Researcher: The target is a GNAT family N-acetyltransferase from Bradyrhizobium: MAARSREQEKPLTWFEARLAASDVFGAFMAEELVGVAGFHRQDGAKTEHKALLWGMYVRPNARKSGAARRLVDAVVVHATGQVEQLQLAVVSENAAAIRLYTAARFVEYGREVKALKHADRYYDEILMALFLNDSGQ

The starting design is a 91-residue minibinder: MEIAKVFADGYSEIVRELQKRLAELIESGADEEEIRRTARQLRRYLQLGEILKEQYRLQKNGKLFGEDDDKQGEILNRIPEEFMDFSELFQ

Predicted complex (target, then binder):
Amino acid sequence: MAARSREQEKPLTWFEARLAASDVFGAFMAEELVGVAGFHRQDGAKTEHKALLWGMYVRPNARKSGAARRLVDAVVVHATGQVEQLQLAVVSENAAAIRLYTAARFVEYGREVKALKHADRYYDEILMALFLNDSGQ
Amino acid sequence: MEIAKVFADGYSEIVRELQKRLAELIESGADEEEIRRTARQLRRYLQLGEILKEQYRLQKNGKLFGEDDDKQGEILNRIPEEFMDFSELFQ
Repeated sequence: MAARSREQEKPLTWFEARLAASDVFGAFMAEELVGVAGFHRQDGAKTEHKALLWGMYVRPNARKSGAARRLVDAVVVHATGQVEQLQLAVVSENAAAIRLYTAARFVEYGREVKALKHADRYYDEILMALFLNDSGQ
Repeated sequence: MEIAKVFADGYSEIVRELQKRLAELIESGADEEEIRRTARQLRRYLQLGEILKEQYRLQKNGKLFGEDDDKQGEILNRIPEEFMDFSELFQ
């Protein structure tokens, strides 16, 4: 073992830089982290009433377990009282995710045409929002 | 199933603090239950790094959404590119 392994510790520092501005929630099955969802409050003085739900991912062994819905609910609870609306973008072809977010009461407010490009194919994203504290809208 | 907040501020600061606390507990001869709780917290944060890398690799390789293959995880929305600095990845 070489004493020069300090460069191999960059993966943790690398993730640090990527996640410094966000909260992340995890779903655990018995002690194994099997799903995640991120929360990111907008940082501008005129936009800090809004936040983004990002990076929703569930590992194979937790698909169909309800983990995704529980993660959405946890982010919504966290956002309540902090921001007035929680937004997300989802690829328009991801019908299961759109059903998940619709069941969690997110509503579509827009569509970003050709939001993503990969291998000469384009993907639209549906822009969805959940308005928190409905009486204060 | 348990849902917990695993990341509030500064991922590496949290990992560093847990590593330091765990080492201090072991050296001081703290009770085993306290050591186990601290190690569990550290393990959770290390797992966070691994699962985010797993999703990132899928996205980088073109999996932008998905449920067609039960052998891979399900991306329900992506990690935004401003949260990924590819020049720092050096993979």

How does it sit on the target?

Modeller: Its first strand pairs with the target strand running from Val24 to Phe28, and its second with the stretch from Gly55 to Val58. Between them, the binder's second helix lies across target Leu33 and Tyr57. All structures and outcomes here are computed, and none is confirmed by experiment.

Researcher: Imagine a mutant that differs from this design only by F7Y+Q55F. How would its affinity compare?

Modeller: Its predicted affinity is higher. In the second helix, binder Gln55 touches only target Tyr57, whereas phenylalanine also reaches Val36, Gly55 and Met56, plausibly covering more nonpolar surface. Binder Tyr7, in a loop, trades packing against target Leu19 and Ser22 for Val24 and a backbone hydrogen bond to Ser22. Either mutation could be responsible, and both carry forward into the parent, the best design so far.

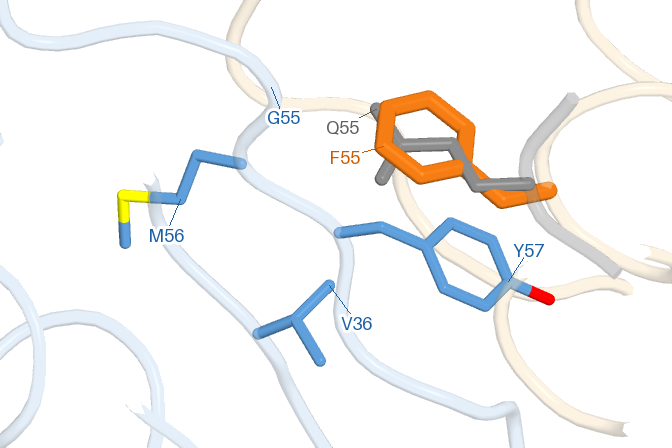
Q55F beside target Val36, Gly55, Met56 and Tyr57, with the old side chain gray, the new one orange and target residues blue. Here and below, any dashes link polar atoms that lie close in one sampled model; the description keeps to bonds found in a majority of the models.

Researcher: How would binding shift if the parent took on E13Q+L76E?

Modeller: It is predicted to weaken, so the parent stays. Binder Leu76, on the second strand, nestles among target Met56, Ala68, Ala97 and Leu100. Glutamate leaves that pocket, loses the backbone pairing with Met56 and forms a salt bridge with target Arg63, probably because burying a charge is costly. In the first helix, E13Q also removes a salt bridge to target Lys10.

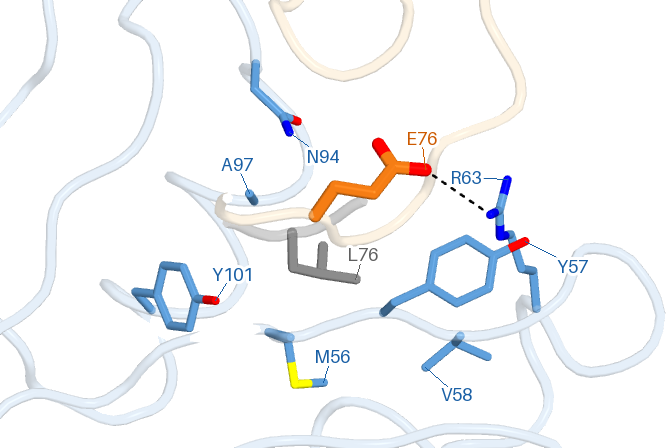
L76E with target Met56, Tyr57, Arg63, Asn94 and Ala97.

Researcher: If we swap in E2R+Q47W, does the binder hold on any differently?

Modeller: Yes, its modelled hold is far weaker. Binder Gln47, in the second helix, hydrogen-bonds to the backbone of target Glu31 and Leu33, while tryptophan only rests against that stretch. Binder Arg40 also loses its salt bridge to Glu31. Binder Arg2 keeps the strand pairing with target Phe28, so the lost polar contacts are a plausible cause.

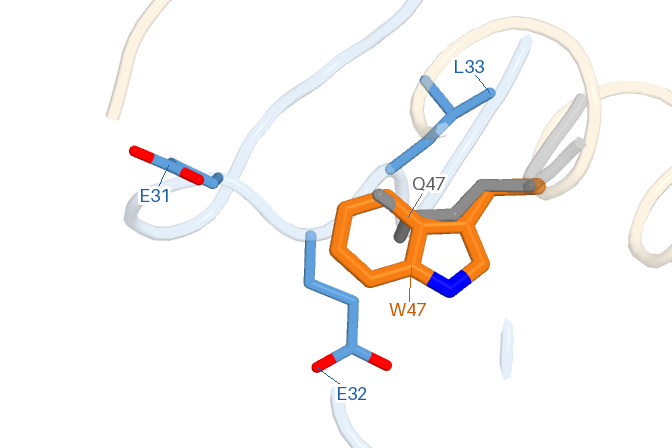
Q47W beside target Glu31, Glu32 and Leu33.

Researcher: Can I order Q47W+K71D without worrying about losing binding?

Modeller: No, predicted binding drops. The tryptophan again forfeits the hydrogen bonds to the target backbone, while binder loop position 71 only grazes target Pro60 with either side chain. Both mutants carrying Trp47 do poorly, which suggests that this site prefers a slender hydrogen-bond donor to a bulky ring.

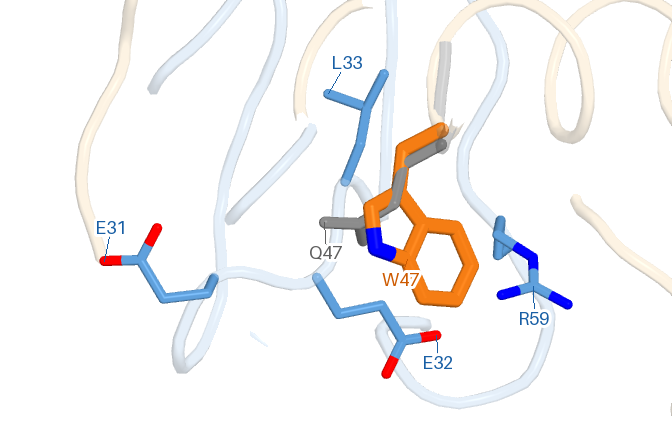
Q47W with target Glu31, Glu32, Leu33 and Arg59.

Researcher: Tell me what K5G+N77L does to affinity.

Modeller: It lowers predicted affinity sharply, leaving no reliable placement for the binder. In the parent, Asn77 on the second strand hydrogen-bonds to the backbone of target Leu53, Gly55 and Met56, which a leucine side chain cannot do. Binder Lys5 lies against target Ala20 and Phe25, and glycine removes that side chain and may loosen the first strand. Both strands could be suffering at once.

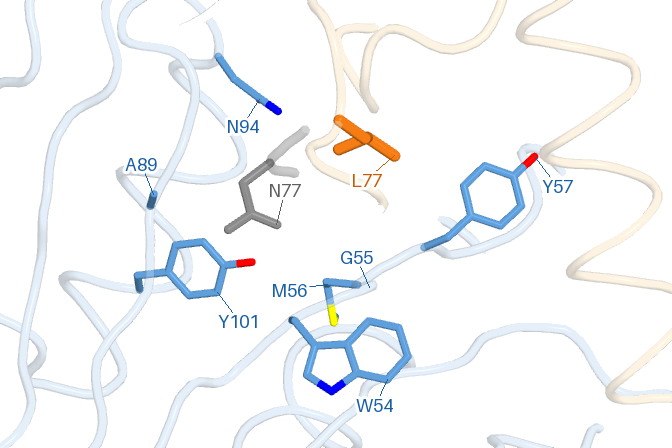
N77L among target Trp54, Gly55, Met56 and Tyr57.

Researcher: Suppose the only difference from the parent is Q72E+L76F. How does affinity compare?

Modeller: It is predicted to be comparable, and the parent is kept. Binder Phe76 retains the backbone pairing with target Met56 and occupies leucine's pocket, also touching target Val58. That pocket seems to accept hydrophobic side chains of different sizes. Binder loop position 72 keeps its backbone hydrogen bond to target Arg63, which needs no particular side chain.

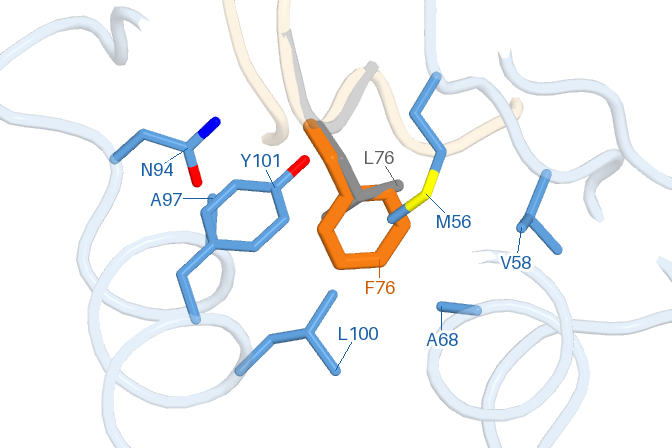
L76F among target Met56, Val58, Ala68, Ala97 and Leu100.

Researcher: Which way would binding move with F55L+M84F?

Modeller: It is expected to weaken. Binder Leu55 keeps target Tyr57 but no longer reaches Val36, Gly55 or Met56, much like the original glutamine, so hydrophobicity without the ring's reach may be insufficient. M84F, in the binder's last loop, also gives up contact with target Trp54 and may share the blame.

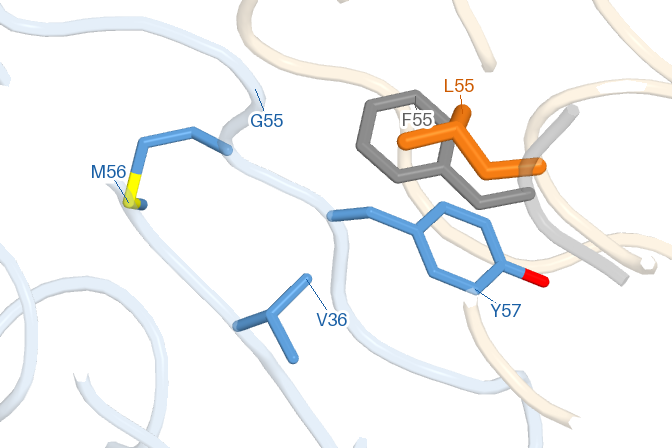
F55L beside target Val36, Gly55, Met56 and Tyr57.

Researcher: Does A4V+L58E change the binder's grip?

Modeller: Yes, the predicted grip loosens, though the local contacts don't explain why. Binder Val4 keeps its strand pairing with target Gly26 and adds contact with Phe28. Binder Glu58, in the second helix, still touches target Tyr57 and gains a hydrogen bond to it. Stripping water from that carboxylate might cost more than the bond returns.

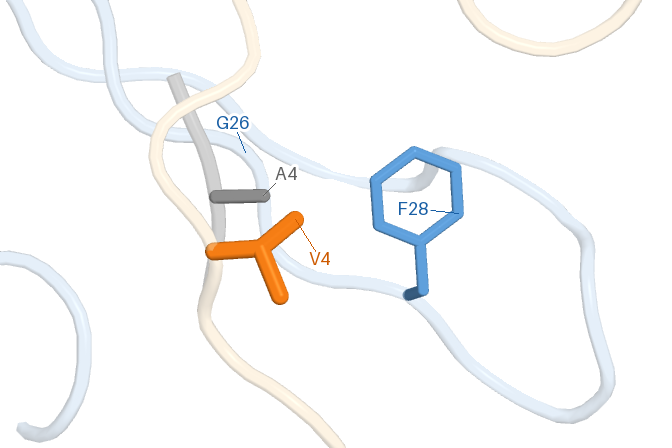
A4V beside target Gly26 and Phe28.

Researcher: Is Y7H+E54L safe to order without losing binding?

Modeller: No, binding is predicted to fall. Binder Glu54, in the second helix, makes a salt bridge with target Arg59 and a hydrogen bond to Tyr57, whereas leucine merely leans on Tyr57. Binder His7 loses tyrosine's contacts with target Ser22 and Val24, and neighbouring binder Val6 loses packing too. Either site could account for the drop.

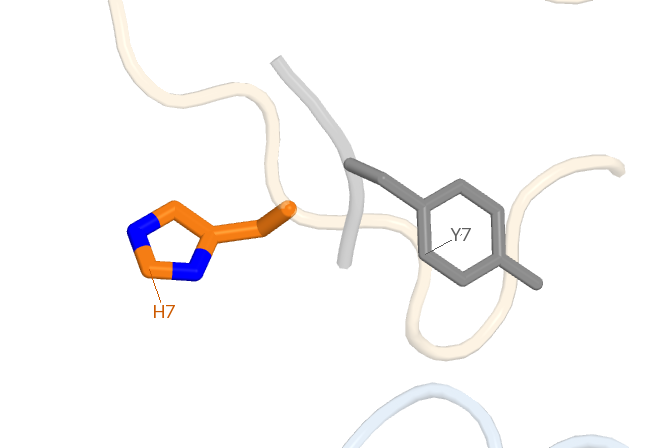
Y7H, with the parent laid onto the mutant's pose and no target residue near enough to draw.

Researcher: What does L52K+E54Y do to affinity?

Modeller: It greatly lowers computed affinity, and the binder's position becomes too uncertain to read contacts from. Tyrosine cannot replace the salt bridge from binder Glu54 to target Arg59. Binder Leu52 only brushes target Val36, so lysine might do harm by bringing charge near that nonpolar residue or by disturbing the binder's own packing.

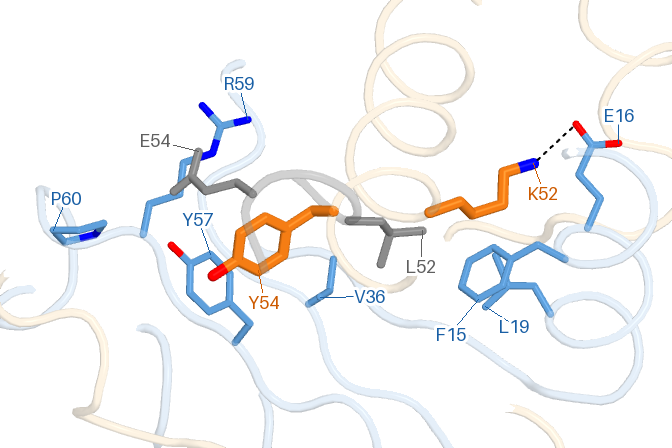
L52K+E54Y with target Phe15, Leu19, Val36, Tyr57 and Arg59.

Researcher: Picture the parent with just V6F+D70E. How would its affinity compare?

Modeller: Predicted affinity is higher, and this mutant becomes the parent. On the first strand, binder Phe6 keeps contact with target Gly26 and Phe28, extends to Leu33, and adds backbone hydrogen bonds with Ser22 and Asp23. In a binder loop, Asp70 hardly meets the target, but the longer Glu70 forms a salt bridge with target Lys64. Fuller packing and the new charge pair may both contribute.

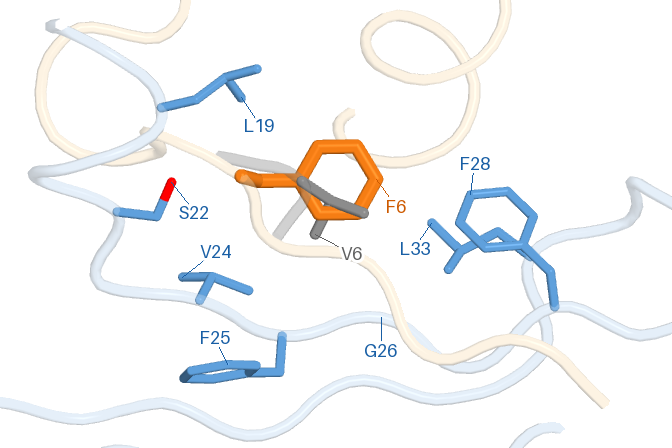
V6F among target Ser22, Val24, Gly26, Phe28 and Leu33.

Researcher: How would binding respond if this parent took on L48Q+I75N?

Modeller: It is predicted to weaken severely, with no dependable bound arrangement. In the parent, Leu48 on the second helix covers target Leu33, and Ile75 on the second strand covers target Tyr57. Both mutations put polar amides where nonpolar side chains meet the target, which probably suits those surfaces badly.

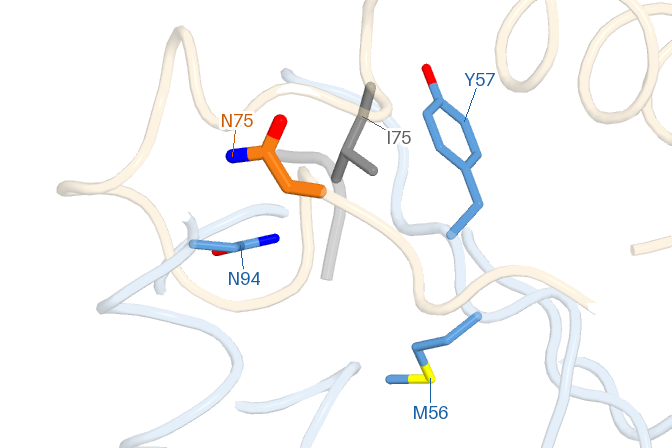
I75N beside target Met56, Tyr57 and Asn94.

Researcher: With F6R+L48I swapped in, is the hold any different?

Modeller: Yes, the binder is predicted to hold less well. Binder Arg6 only skims target Asp23, giving up the ring's packing and the backbone hydrogen bonds at that position. Binder Ile48 still touches target Leu33. The contacts thus point toward a charged side chain being unsuited to position 6, although the mutations aren't separated.

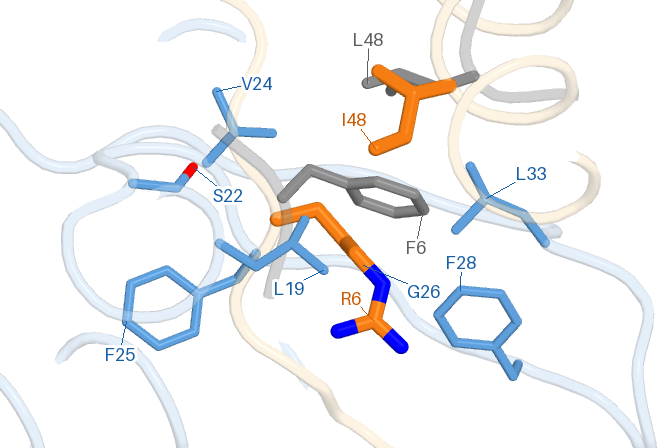
F6R+L48I with target Val24, Gly26, Phe28 and Leu33.

Researcher: Could I order E2Y+L58V and expect to keep binding?

Modeller: No, modelled binding declines. Binder Tyr2 keeps the pairing with target Phe28 and adds packing there, but the shorter Val58 loses steady contact with target Tyr57. Leucine's nonpolar reach may matter at position 58. The whole binder also shifts, however, which makes a single cause hard to assign.

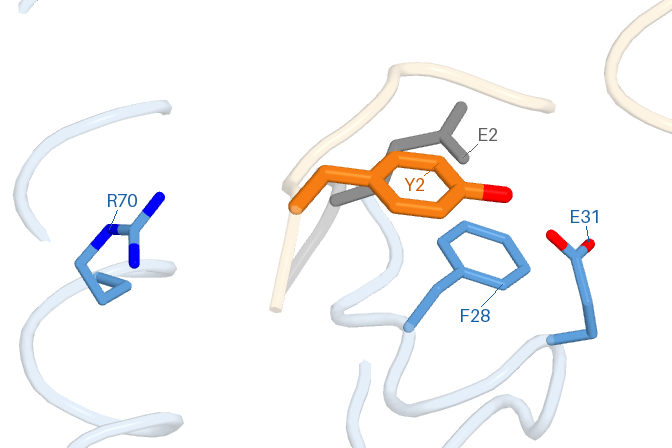
E2Y with target Phe28, Glu31 and Arg70.

Researcher: Tell me how A4H+P80W affects affinity.

Modeller: It lowers the predicted affinity. Binder Pro80, in the loop after the second strand, sits against target Trp54, while tryptophan meets target Leu52 instead. Binder His4 keeps alanine's contacts with target Gly26 and Phe28, but binder Phe6 loses its backbone pairing with target Asp23. Extra bulk at either site may disturb the fit.

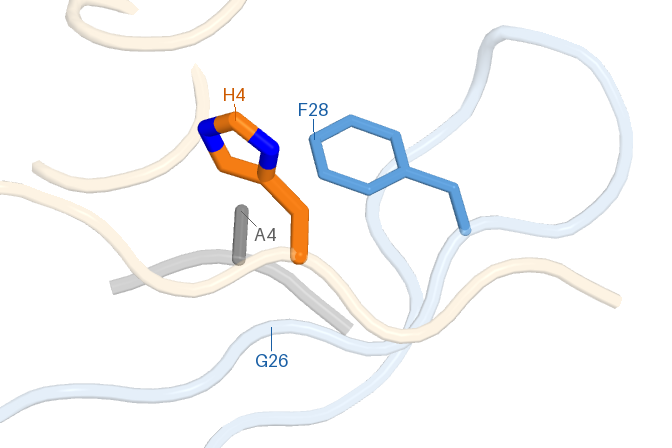
A4H beside target Gly26 and Phe28.

Researcher: How would a mutant differing only by R44H+Q47K compare?

Modeller: Its predicted affinity is roughly unchanged, so the parent stays. In the second helix, binder His44 still touches target Phe28 but lacks arginine's salt bridge to Glu31, suggesting that this bridge is dispensable. Binder Lys47 keeps contact with target Leu33 and a hydrogen bond to the Glu31 backbone, consistent with a flexible donor suiting this position.

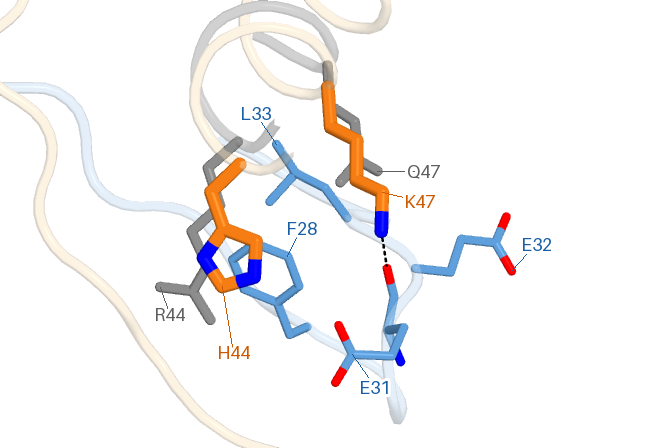
R44H+Q47K with target Phe28, Glu31, Glu32 and Leu33.

Researcher: How would binding shift with Q41M+I51Y?

Modeller: It is expected to weaken, and the contacts offer no clear reason. Binder Ile51, in the second helix, lies over target Leu33 through Val36, Tyr57 and Arg59. Tyrosine keeps all but Val34 and even adds hydrogen bonds to the target backbone, though it may fit less snugly. Earlier in that helix, Met41 makes less contact with target Phe15 than glutamine does.

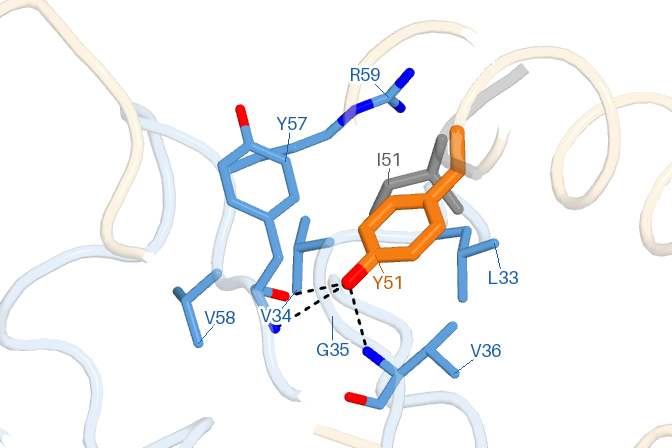
I51Y among target Leu33, Val34, Val36, Tyr57 and Arg59.

Researcher: Does the binder hold on differently with F6E+G62P?

Modeller: Yes, its predicted hold weakens. Binder Glu6 has no lasting target contact, and nearby Ala8 comes off target Val24. As with arginine, charge seems a poor substitute for a ring here. Binder Pro62, in a loop, gains packing against target His118, but the pair still falls short of the parent.

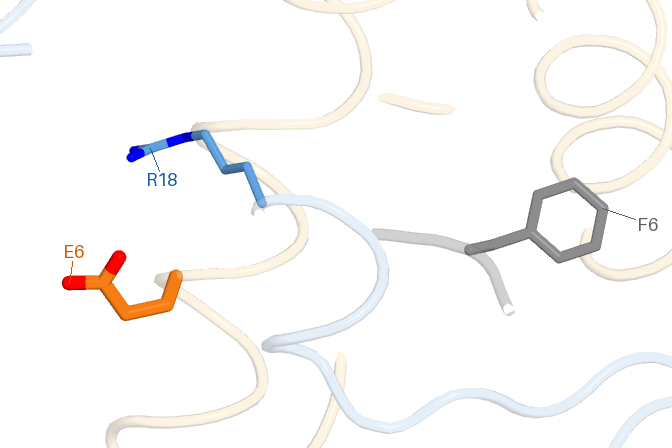
F6E with target Arg18, the parent laid onto the mutant's pose.

Researcher: Which design comes out best overall?

Modeller: The one carrying V6F+F7Y+Q55F+D70E. It is predicted to bind better than the start, with a confidently modelled interface: MEIAKFYADGYSEIVRELQKRLAELIESGADEEEIRRTARQLRRYLQLGEILKEFYRLQKNGKLFGEDDEKQGEILNRIPEEFMDFSELFQ

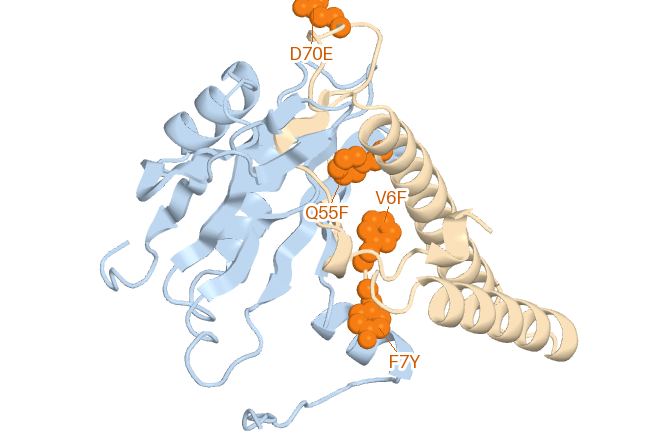
The final complex, with the target pale blue, the binder pale orange and side chains that differ from the start as orange spheres.

Researcher: What does this target want from a binder?

Modeller: The predictions favor two strands paired with the target's backbone and a helix packed between them. Because the mutations come in pairs, each position's preference is an inference. On the binder's first strand, that means a small residue at 4 and phenylalanine at 6, reaching target Phe28 and Leu33. On the second, it means nonpolar Ile75, leucine or phenylalanine at 76, and Asn77 bonding to the target backbone.

In the helix, the predictions favor Leu48, Ile51, Phe55 and Leu58 over the target surface spanning Leu33 and Tyr57, a flexible donor such as glutamine or lysine at 47, and Glu54 facing target Arg59. In the binder's loops, Tyr7, Glu70 and Pro80 look worth keeping.

They argue against charge at binder positions 6 and 76, polar replacements for the nonpolar contacts, bulky rings at 47 and 51, and removing the hydrogen-bonding side chains at 54 and 77.